The site to be covered on this target, a MerR family regulatory protein from Actinomycetes, is chemically mixed. Its largely helical surface sets a few nonpolar side chains among many arginines and acidic residues, so a binder must bury the former while accommodating charges of both signs. The binder here is a nanobody. Every structure and outcome described, and so every statement about binding, comes from computational prediction rather than measurement.

Target sequence: MGQPDDMLDDENYPAYTMGRAAEIVGCSQDFLRRLGEAKLIDPHRSAGGHRRYSRYQLRLAARAHRMCEQGTDMAAACRIIILEDQLEEALRHNQSDPTH

Starting nanobody sequence: QVQLVESGGGLAKPGGSLRLSCVATGTVEGILIMGWYRQAPGKDRELVAEISGRGKTDYADSVKGRFTISRDDAKNAVYLQMSDLKSEDTAVYYCNIDLVRRRFLLGEKNDYWGQGTRVTVSS

The predicted pose of the binder on its target:
């Protein structure tokens, strides 16, 4: 079952600069900073202090940006995403380990 | 679900060319990023080229000017045109697609990888 690609599939690895992340998501860099201030995304800092984003964080930003484009204010969008992710985590734990 | 099938790998001589293809089955809505990665024996997987859902490309420095990524949305395909191949390009090449689903779906994957296609560049 396990293969090298399982070990290398790290969606949390901070591969993307802020500029590239903004381009991929289709948002401004300021939007990404505001998501950090709202505590949706806490990007890694490189040795030079530059923000680095993971694939997972790009998906969070894309979800938030899409909601905001549709008229949801940022605080509400972030809260919804946090709640959705917490629900998924809770359901996964309930299904995978009945003893704990 | 999305399944990815790579093709186009094989043996090439230095200075030669190959064209890799990756075809996705299923609906690939919400593309965040599509790309090609490679892994040489004993090394970590590395990005070769990627293209965003909006069509903007990025390349590893080692392949700039030699490789071109492109996509064909009608065929759900992404391509890697490799030119001026070097022995250092020898690796297994993996296609990757990362999606942002239109709505929250429990248990749905966002990150899809192909099984890989081998490229060997030797004298």
């Amino acid at each position: 079952m396990g293969q090298p690609d399982d070990m290398l599939d790290d969606e949390n690895y901070p591969a993307y600069t802020m500029g590239r992340a903004a381009e991929i998501v289709g948002c401004s860099q300021d939007f990404l900073r505001r998501l950090g201030e709202a505590k949706l995304i806490d990007p890694h800092r490189s040795a030079g202090g530059h923000r680095r984003y993971s694939r997972y964080q790009l998906r969070l930003a894309a979800r938030a940006h899409r909601m905001c484009e549709q008229g949801t204010d940022m605080a509400a969008a972030c809260r919804i995403i946090i709640l959705e992710d917490q629900l998924e985590e809770a359901l996964r734990h309930n299904q995978s380990d009945p003893t704990h | 679900q999305v399944q990815l099938v790579e093709s186009g790998g094989g043996l090439a001589k230095p200075g030669g060319s190959l064209r890799l293809s990756c075809v996705a089955t299923g609906t690939v809505e919400g593309i965040l990023i599509m790309g090609w990665y490679r892994q040489a024996p004993g090394k970590d997987r590395e990005l070769v080229a990627e293209i965003s859902g909006r069509g903007k490309t990025d390349y590893a420095d080692s392949v700039k000017g030699r490789f071109t990524i492109s996509r064909d949305d009608a065929k759900n395909a992404v391509y890697l045109q490799m030119s001026d191949l070097k022995s250092e390009d020898t690796a297994v090449y993996y296609c990757n697609i990362d999606l942002v689903r239109r709505r929250f779906l429990l248990g749905e994957k966002n990150d899809y990888w192909g099984q890989g296609t081998r490229v060997t560049v030797s004298s």

Numbering runs sequentially along each chain and follows no antibody scheme. Target residues are identified as such, and all others belong to the nanobody. Each round edits the template, the best design so far, and is judged against it.

Round 1 makes the edit L32F in CDR1, where the leucine rests against target I24, L58 and R59. The variant ranks far lower. It cannot be placed on the target with confidence, so there are no new contacts to examine, but a rigid aromatic ring may suit this nonpolar patch less well than leucine does.

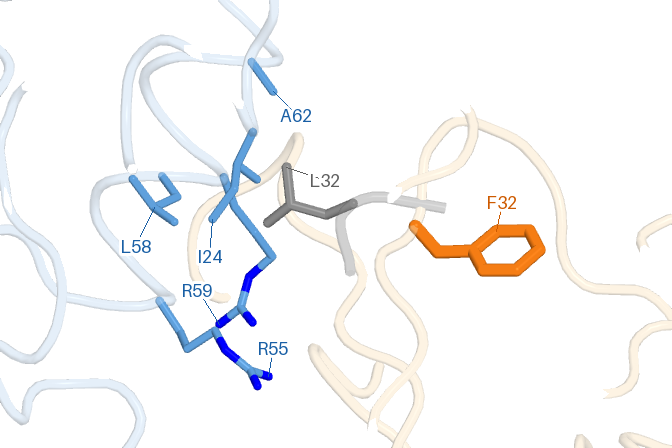
L32F laid onto the template's pose, with the old side chain in gray, the new one in orange and target residues, including I24, L58 and R59, in blue. These views use one predicted model apiece and draw its polar contacts as dashes; a bond that most other predictions lack is treated as absent in the text.

Round 2 pairs L32I with L106I. L32 occupies the same patch, while L106 in CDR3 lies against target E88 and L91. Together the edits are expected to hurt badly, and no reliable binding arrangement emerges. Isoleucine keeps leucine's size but branches nearer the backbone, so shape may be at issue, at either position or both.

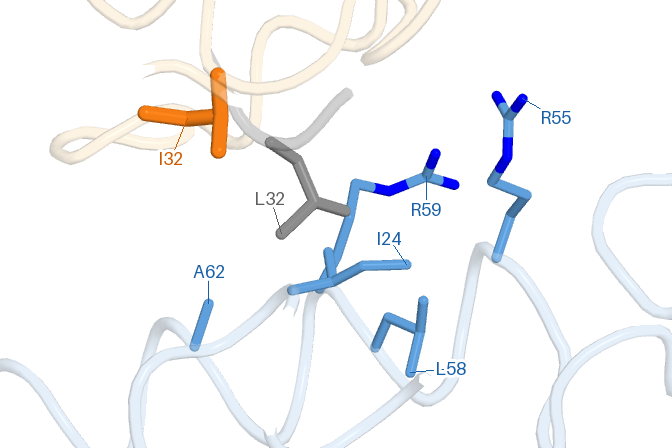
L32I laid onto the template's pose near target I24, L58 and R59.

In round 3 the edit is R102Y. This CDR3 arginine hydrogen-bonds through its backbone to target R66 and packs against it, bringing like charges together. The design ranks higher and becomes the template. Y102 lies against target R63 and R66, and further contacts appear: framework Y37 with target L8, a salt bridge from framework R45 to target D9, and L106 with target Q95. The tyrosine probably relieves repulsion while offering the arginines an aromatic face.

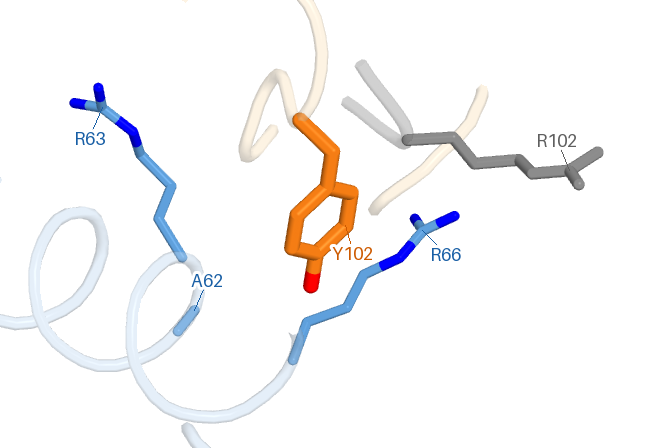
R102Y beside target A62, R63 and R66.

Round 4 combines L32I, S52T and D111E. L32 touches the nonpolar patch, S52 in CDR2 hydrogen-bonds to target E23 and contacts target I24, and D111 in CDR3 forms a salt bridge with target R55. Conservative as the edits are, the variant ranks far lower, and its placement is uncertain. L32I is shared with round 2 and is a natural suspect, although neither round isolates it.

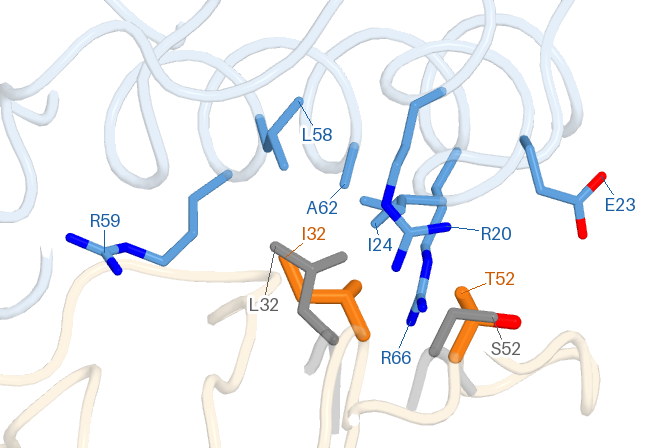
L32I and S52T with target E23, I24, L58 and R59.

D58A, Y102L and F104I make up round 5. D58 in CDR2 only grazes target R20, Y102 sits against target R63 and R66, and F104 in CDR3 contacts target E88. This set is expected to hurt substantially. A58 remains marginal, L102 merely brushes target R63 and E84, and I104 makes only faint contact with target L87, E88 and L91. Replacing both rings with smaller aliphatic groups plausibly loosens the hold of CDR3.

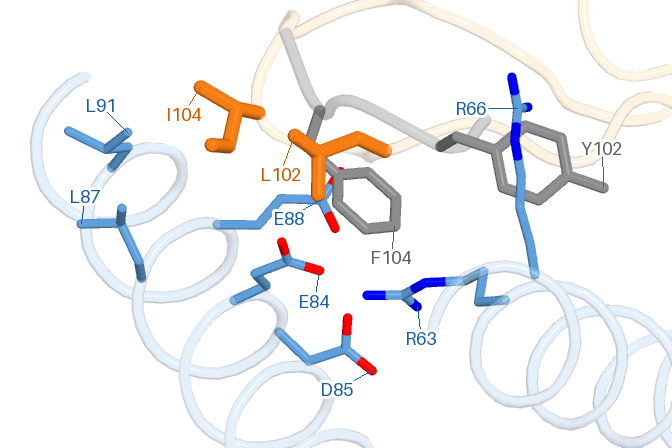
F104I and Y102L among target R63, R66, E84, E88 and L91.

Round 6 introduces N96S and R101D in CDR3. N96 hydrogen-bonds to target R55, and R101 has only glancing contact with target R63. The result ranks lower. D101 gains a salt bridge to target R66, and some other CDR3 contacts form, but S96 has no stable partner. Y37 also loses its hydrogen bond to target R55, while V100 leaves target R59 and Y102 leaves target R66. The new charge pair apparently fails to compensate, though the two edits cannot be separated.

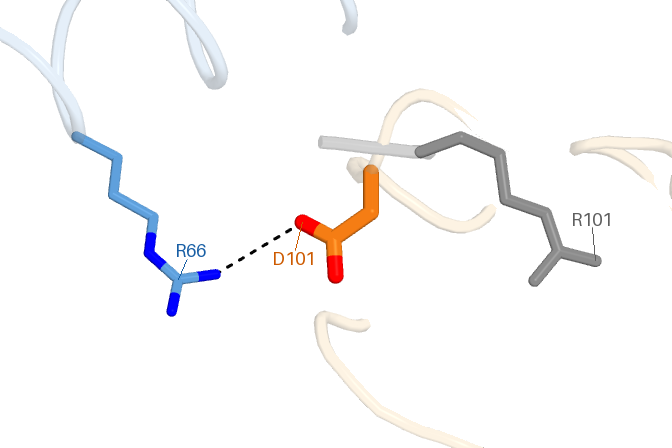
R101D with target R66.

Round 7 changes three CDR3 residues through Y102W, F104I and L106K. Beforehand, Y102 contacts target R63 and R66, F104 contacts target E88, and L106 lies along target L91, R92 and Q95. The template stays, as this design ranks lower. W102 keeps both arginines and adds target A62, and I104 meets target E84, but K106 finds no lasting contact. L32 also loses target R59, and the bridge from D111 to target R55 breaks. A lysine is plausibly a poor match for the leucine and arginine that position 106 faces.

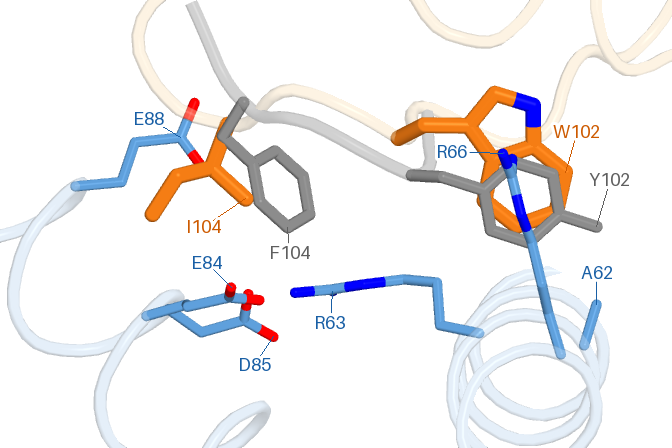
Y102W and F104I near target A62, R63, R66 and E84.

Round 8 applies L32F to the template carrying Y102, where L32 still touches target I24, L58 and R59. The edit is expected to hurt severely, and again no dependable pose is found. The tyrosine in CDR3 does not appear to make a ring in CDR1 any more acceptable.

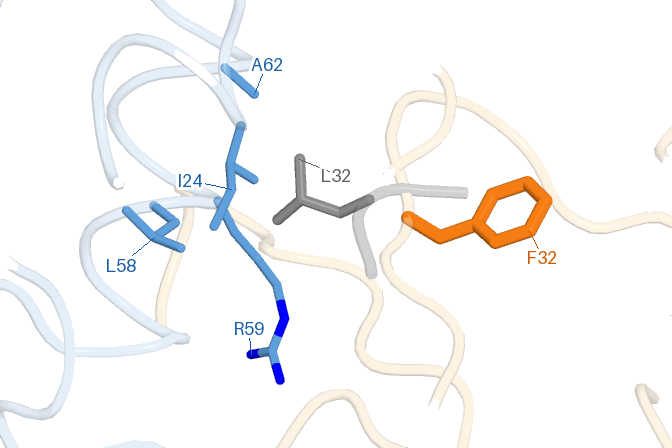
L32F superposed on the template's pose by target I24, L58, R59 and A62.

Round 9 brings D58Y and L106P. D58 scarcely reaches target R20, whereas L106 contacts target L91, R92 and Q95. The pair is expected to help, and both edits are carried forward. Y58 now packs against target R20, and P106 retains target L91. The backbone of G107 hydrogen-bonds to target E88, and E50 in CDR2 gains a salt bridge to target R55 as D111 loses its own. The ring may cover the arginine better, and proline may steady the loop, but their contributions are unresolved.

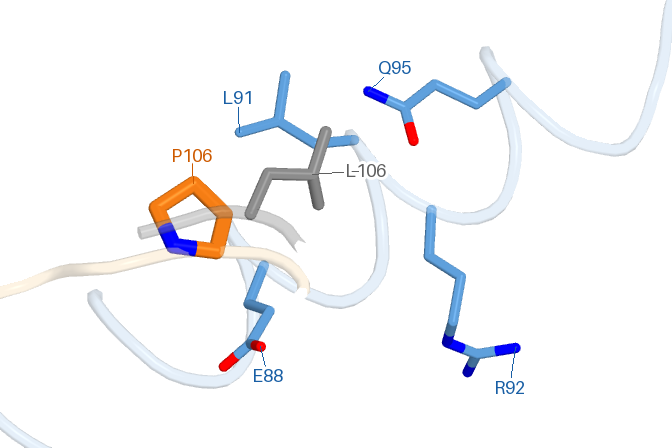
L106P alongside target E88, L91, R92 and Q95.

The edits of round 10 are Y58F, D98L and F104I. Y58 rests on target R20, D98 in CDR3 forms salt bridges with target R55 and R59, and F104 now touches target E84, L87, E88 and L91. The ranking is essentially unchanged, and the template is kept. F58 stays on its arginine, L98 packs against both former partners, and I104 disengages. D111 takes over from E50 in bridging to target R55, which may cushion the loss of D98. Unless the edits offset one another, F104I is tolerable, which points toward the other edits in rounds 5 and 7.

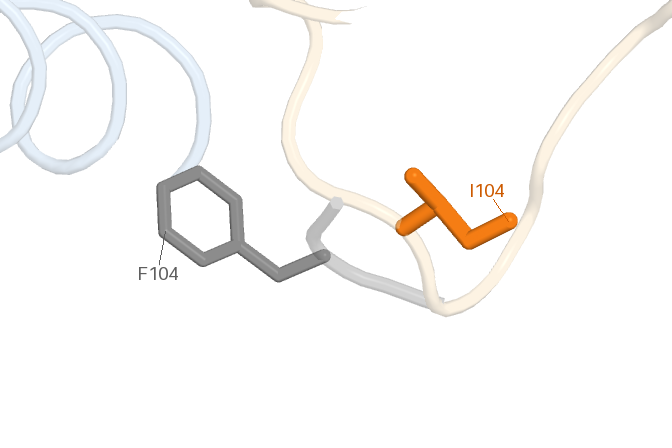
F104I with the old binder laid onto the new pose, where no target residue is near enough to be drawn.

Round 11 makes I33L, F104R and L105S. I33 in CDR1 contacts target Y16, I24 and R55, F104 lies on the largely acidic stretch from target E84 to L91, and L105 only skims target E88. Ranking higher, this design becomes the template. R104 forms salt bridges with target D85 and E88 and packs against target E84 and R63, despite sharing the latter's charge. L33 keeps target Y16 and I24, S105 stays peripheral, and P106 reaches target Q95, while the G107 hydrogen bond disappears. Charge complementarity at 104 is an attractive explanation, although that edit is not tested alone.

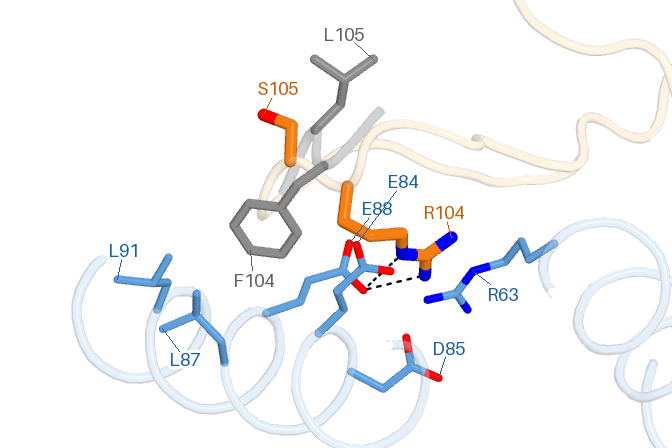
F104R and L105S near target R63, E84, D85 and E88.

Round 12 joins L32F to R104K. In this template L32 contacts target I24 and L58, and R104 bridges to target D85 and E88. The variant ranks far lower. F32 spreads across target I24, V25, L58, R59 and A62, while K104 keeps the bridge to target E88 but not the one to target D85. Hydrogen bonds from Y37 to target R55 and from R54 in CDR2 to the backbone of target V25 are lost. Either the added bulk or the reduced charge pairing could contribute.

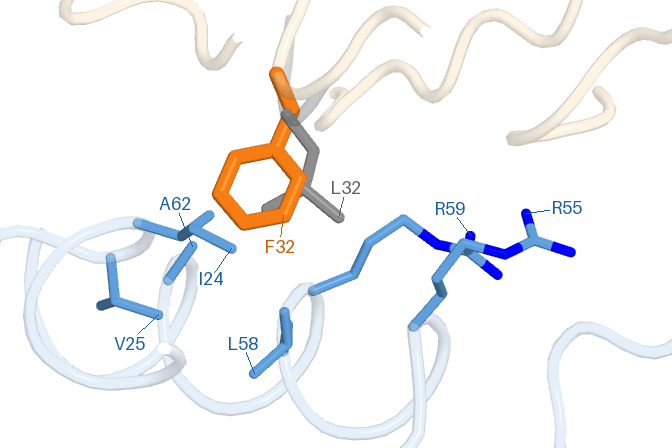
L32F amid target I24, V25, L58, R59 and A62.

Round 13 makes L32F alone, replacing the leucine that lies on target I24 and L58. A large drop in rank follows, so this edit could by itself account for round 12. F32 makes the same broad contacts, yet the distant R104 loses its bridge to target D85 and its packing on target R63. The ring probably alters how the nanobody sits, so touching more of the target need not mean fitting it better.

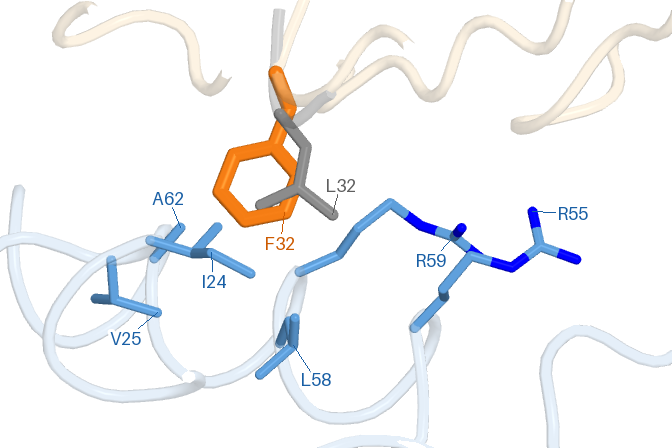
L32F as a single edit, with target I24, V25, L58, R59 and A62.

In round 14, R54K accompanies Y102L. R54 packs against target V25 and G26 and hydrogen-bonds to the backbone of the valine, while Y102 covers target R63 and R66. These edits are expected to hurt. The pose shifts, K54 keeps the packing without the hydrogen bond, and L102 has only fleeting contact with target R63, D85 and E88. R104 also leaves target R63 and E84. As in round 5, leucine seems a poor substitute for the ring, though R54K may share the cost.

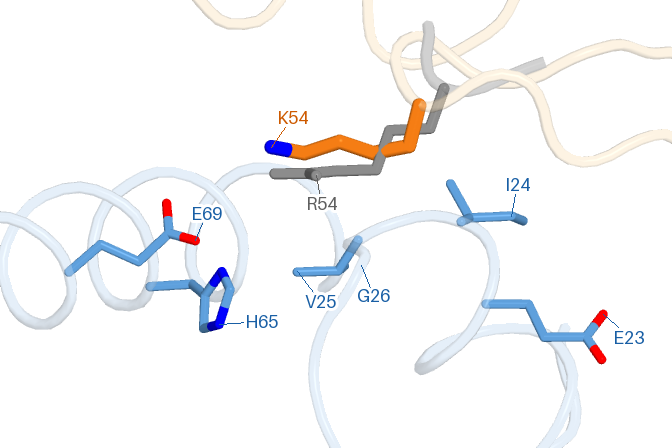
R54K beside target I24, V25 and G26.

Round 15 shortens three side chains with E50D, Y58A and R103A. E50 contacts target Y16 and bridges to target R20. Y58 touches target R20 and I24 and hydrogen-bonds to target E23, while R103 in CDR3 has no consistent partner. The design ranks about level with the template, which is retained. D50 preserves the salt bridge, A58 still meets target R20, and A103 remains unengaged. R54 trades its hydrogen bond for a bridge to target E69, and the backbone of K56 bonds to target R20. The ring at 58 thus looks dispensable in this setting, which cautions against crediting it for round 9.

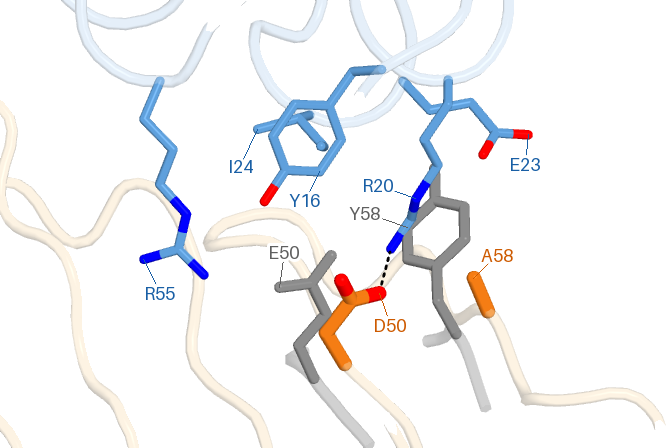
E50D and Y58A near target Y16, R20, E23 and I24.

Round 16 tests G107D, at a CDR3 glycine that just brushes target R92. The edit ranks lower. D107 forms no persistent contact, and its neighbor P106 comes away from target L91 and Q95, although R54 gains a bridge to target E69. Glycine may permit a backbone conformation that holds the proline against the helix.

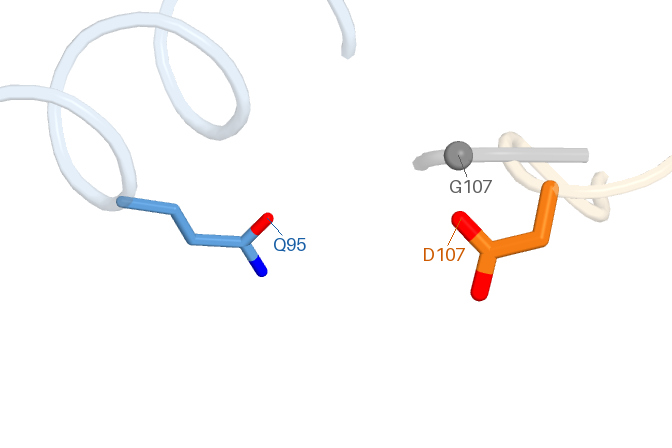
G107D with target Q95.

Round 17 makes R101S, removing an arginine that lies at the very edge of contact with target R63. The change is expected to hurt greatly. S101 does not engage the target, R104 loses its packing on target R63 and E84, and P106 leaves target L91. The arginine's own contacts do not explain so large an effect. It may support the shape of CDR3, which would also fit round 6.

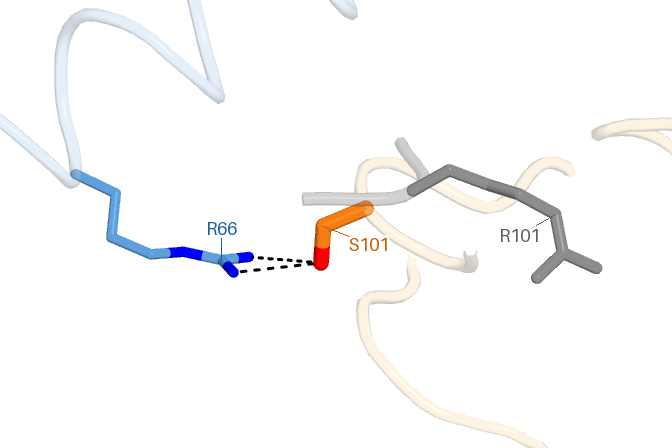
R101S with target R66.

The best design overall is that of round 11, which carries I33L, D58Y, R102Y, F104R, L105S and L106P. It ranks far higher than the starting nanobody, and its interface is predicted with confidence.

Final nanobody sequence: QVQLVESGGGLAKPGGSLRLSCVATGTVEGILLMGWYRQAPGKDRELVAEISGRGKTYYADSVKGRFTISRDDAKNAVYLQMSDLKSEDTAVYYCNIDLVRYRRSPGEKNDYWGQGTRVTVSS

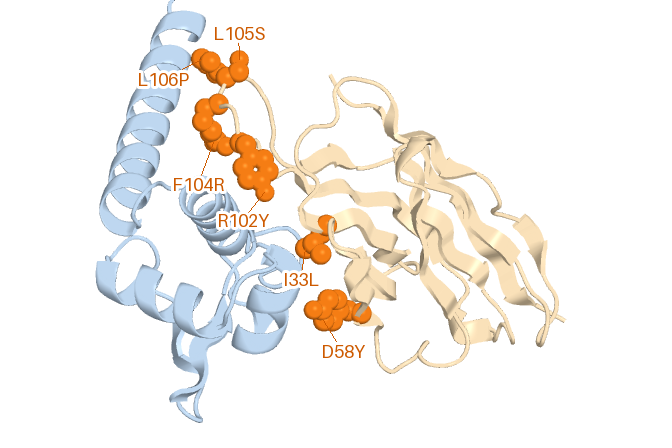
The final complex, with the target in pale blue, the nanobody in pale orange and side chains that differ from the start as orange spheres.

The predictions favor a binder that covers the nonpolar patch around target Y16, I24 and L58 with aliphatic side chains at 32 and 33. Position 32 should stay leucine: phenylalanine ranks far lower on every template tried, as do both combinations containing isoleucine. Nearby, the favored design meets target R55 with hydrogen bonds from Y37 and N96 and a salt bridge from D98, and pairs E50 with target R20. Positions 50, 58, 98 and 103 appear to allow some variation, at least in the combinations tested.

Along CDR3, the predictions favor tyrosine at 102 against target R63 and R66, rather than arginine or, less certainly, leucine. The best design also directs an arginine at 104 toward target D85 and E88 and rests a proline at 106 on target L91, although both arrive alongside other edits. R101 and G107 are best left in place despite their slight contact with the target, since replacing either is expected to weaken binding, probably by disturbing the loop that presents these side chains.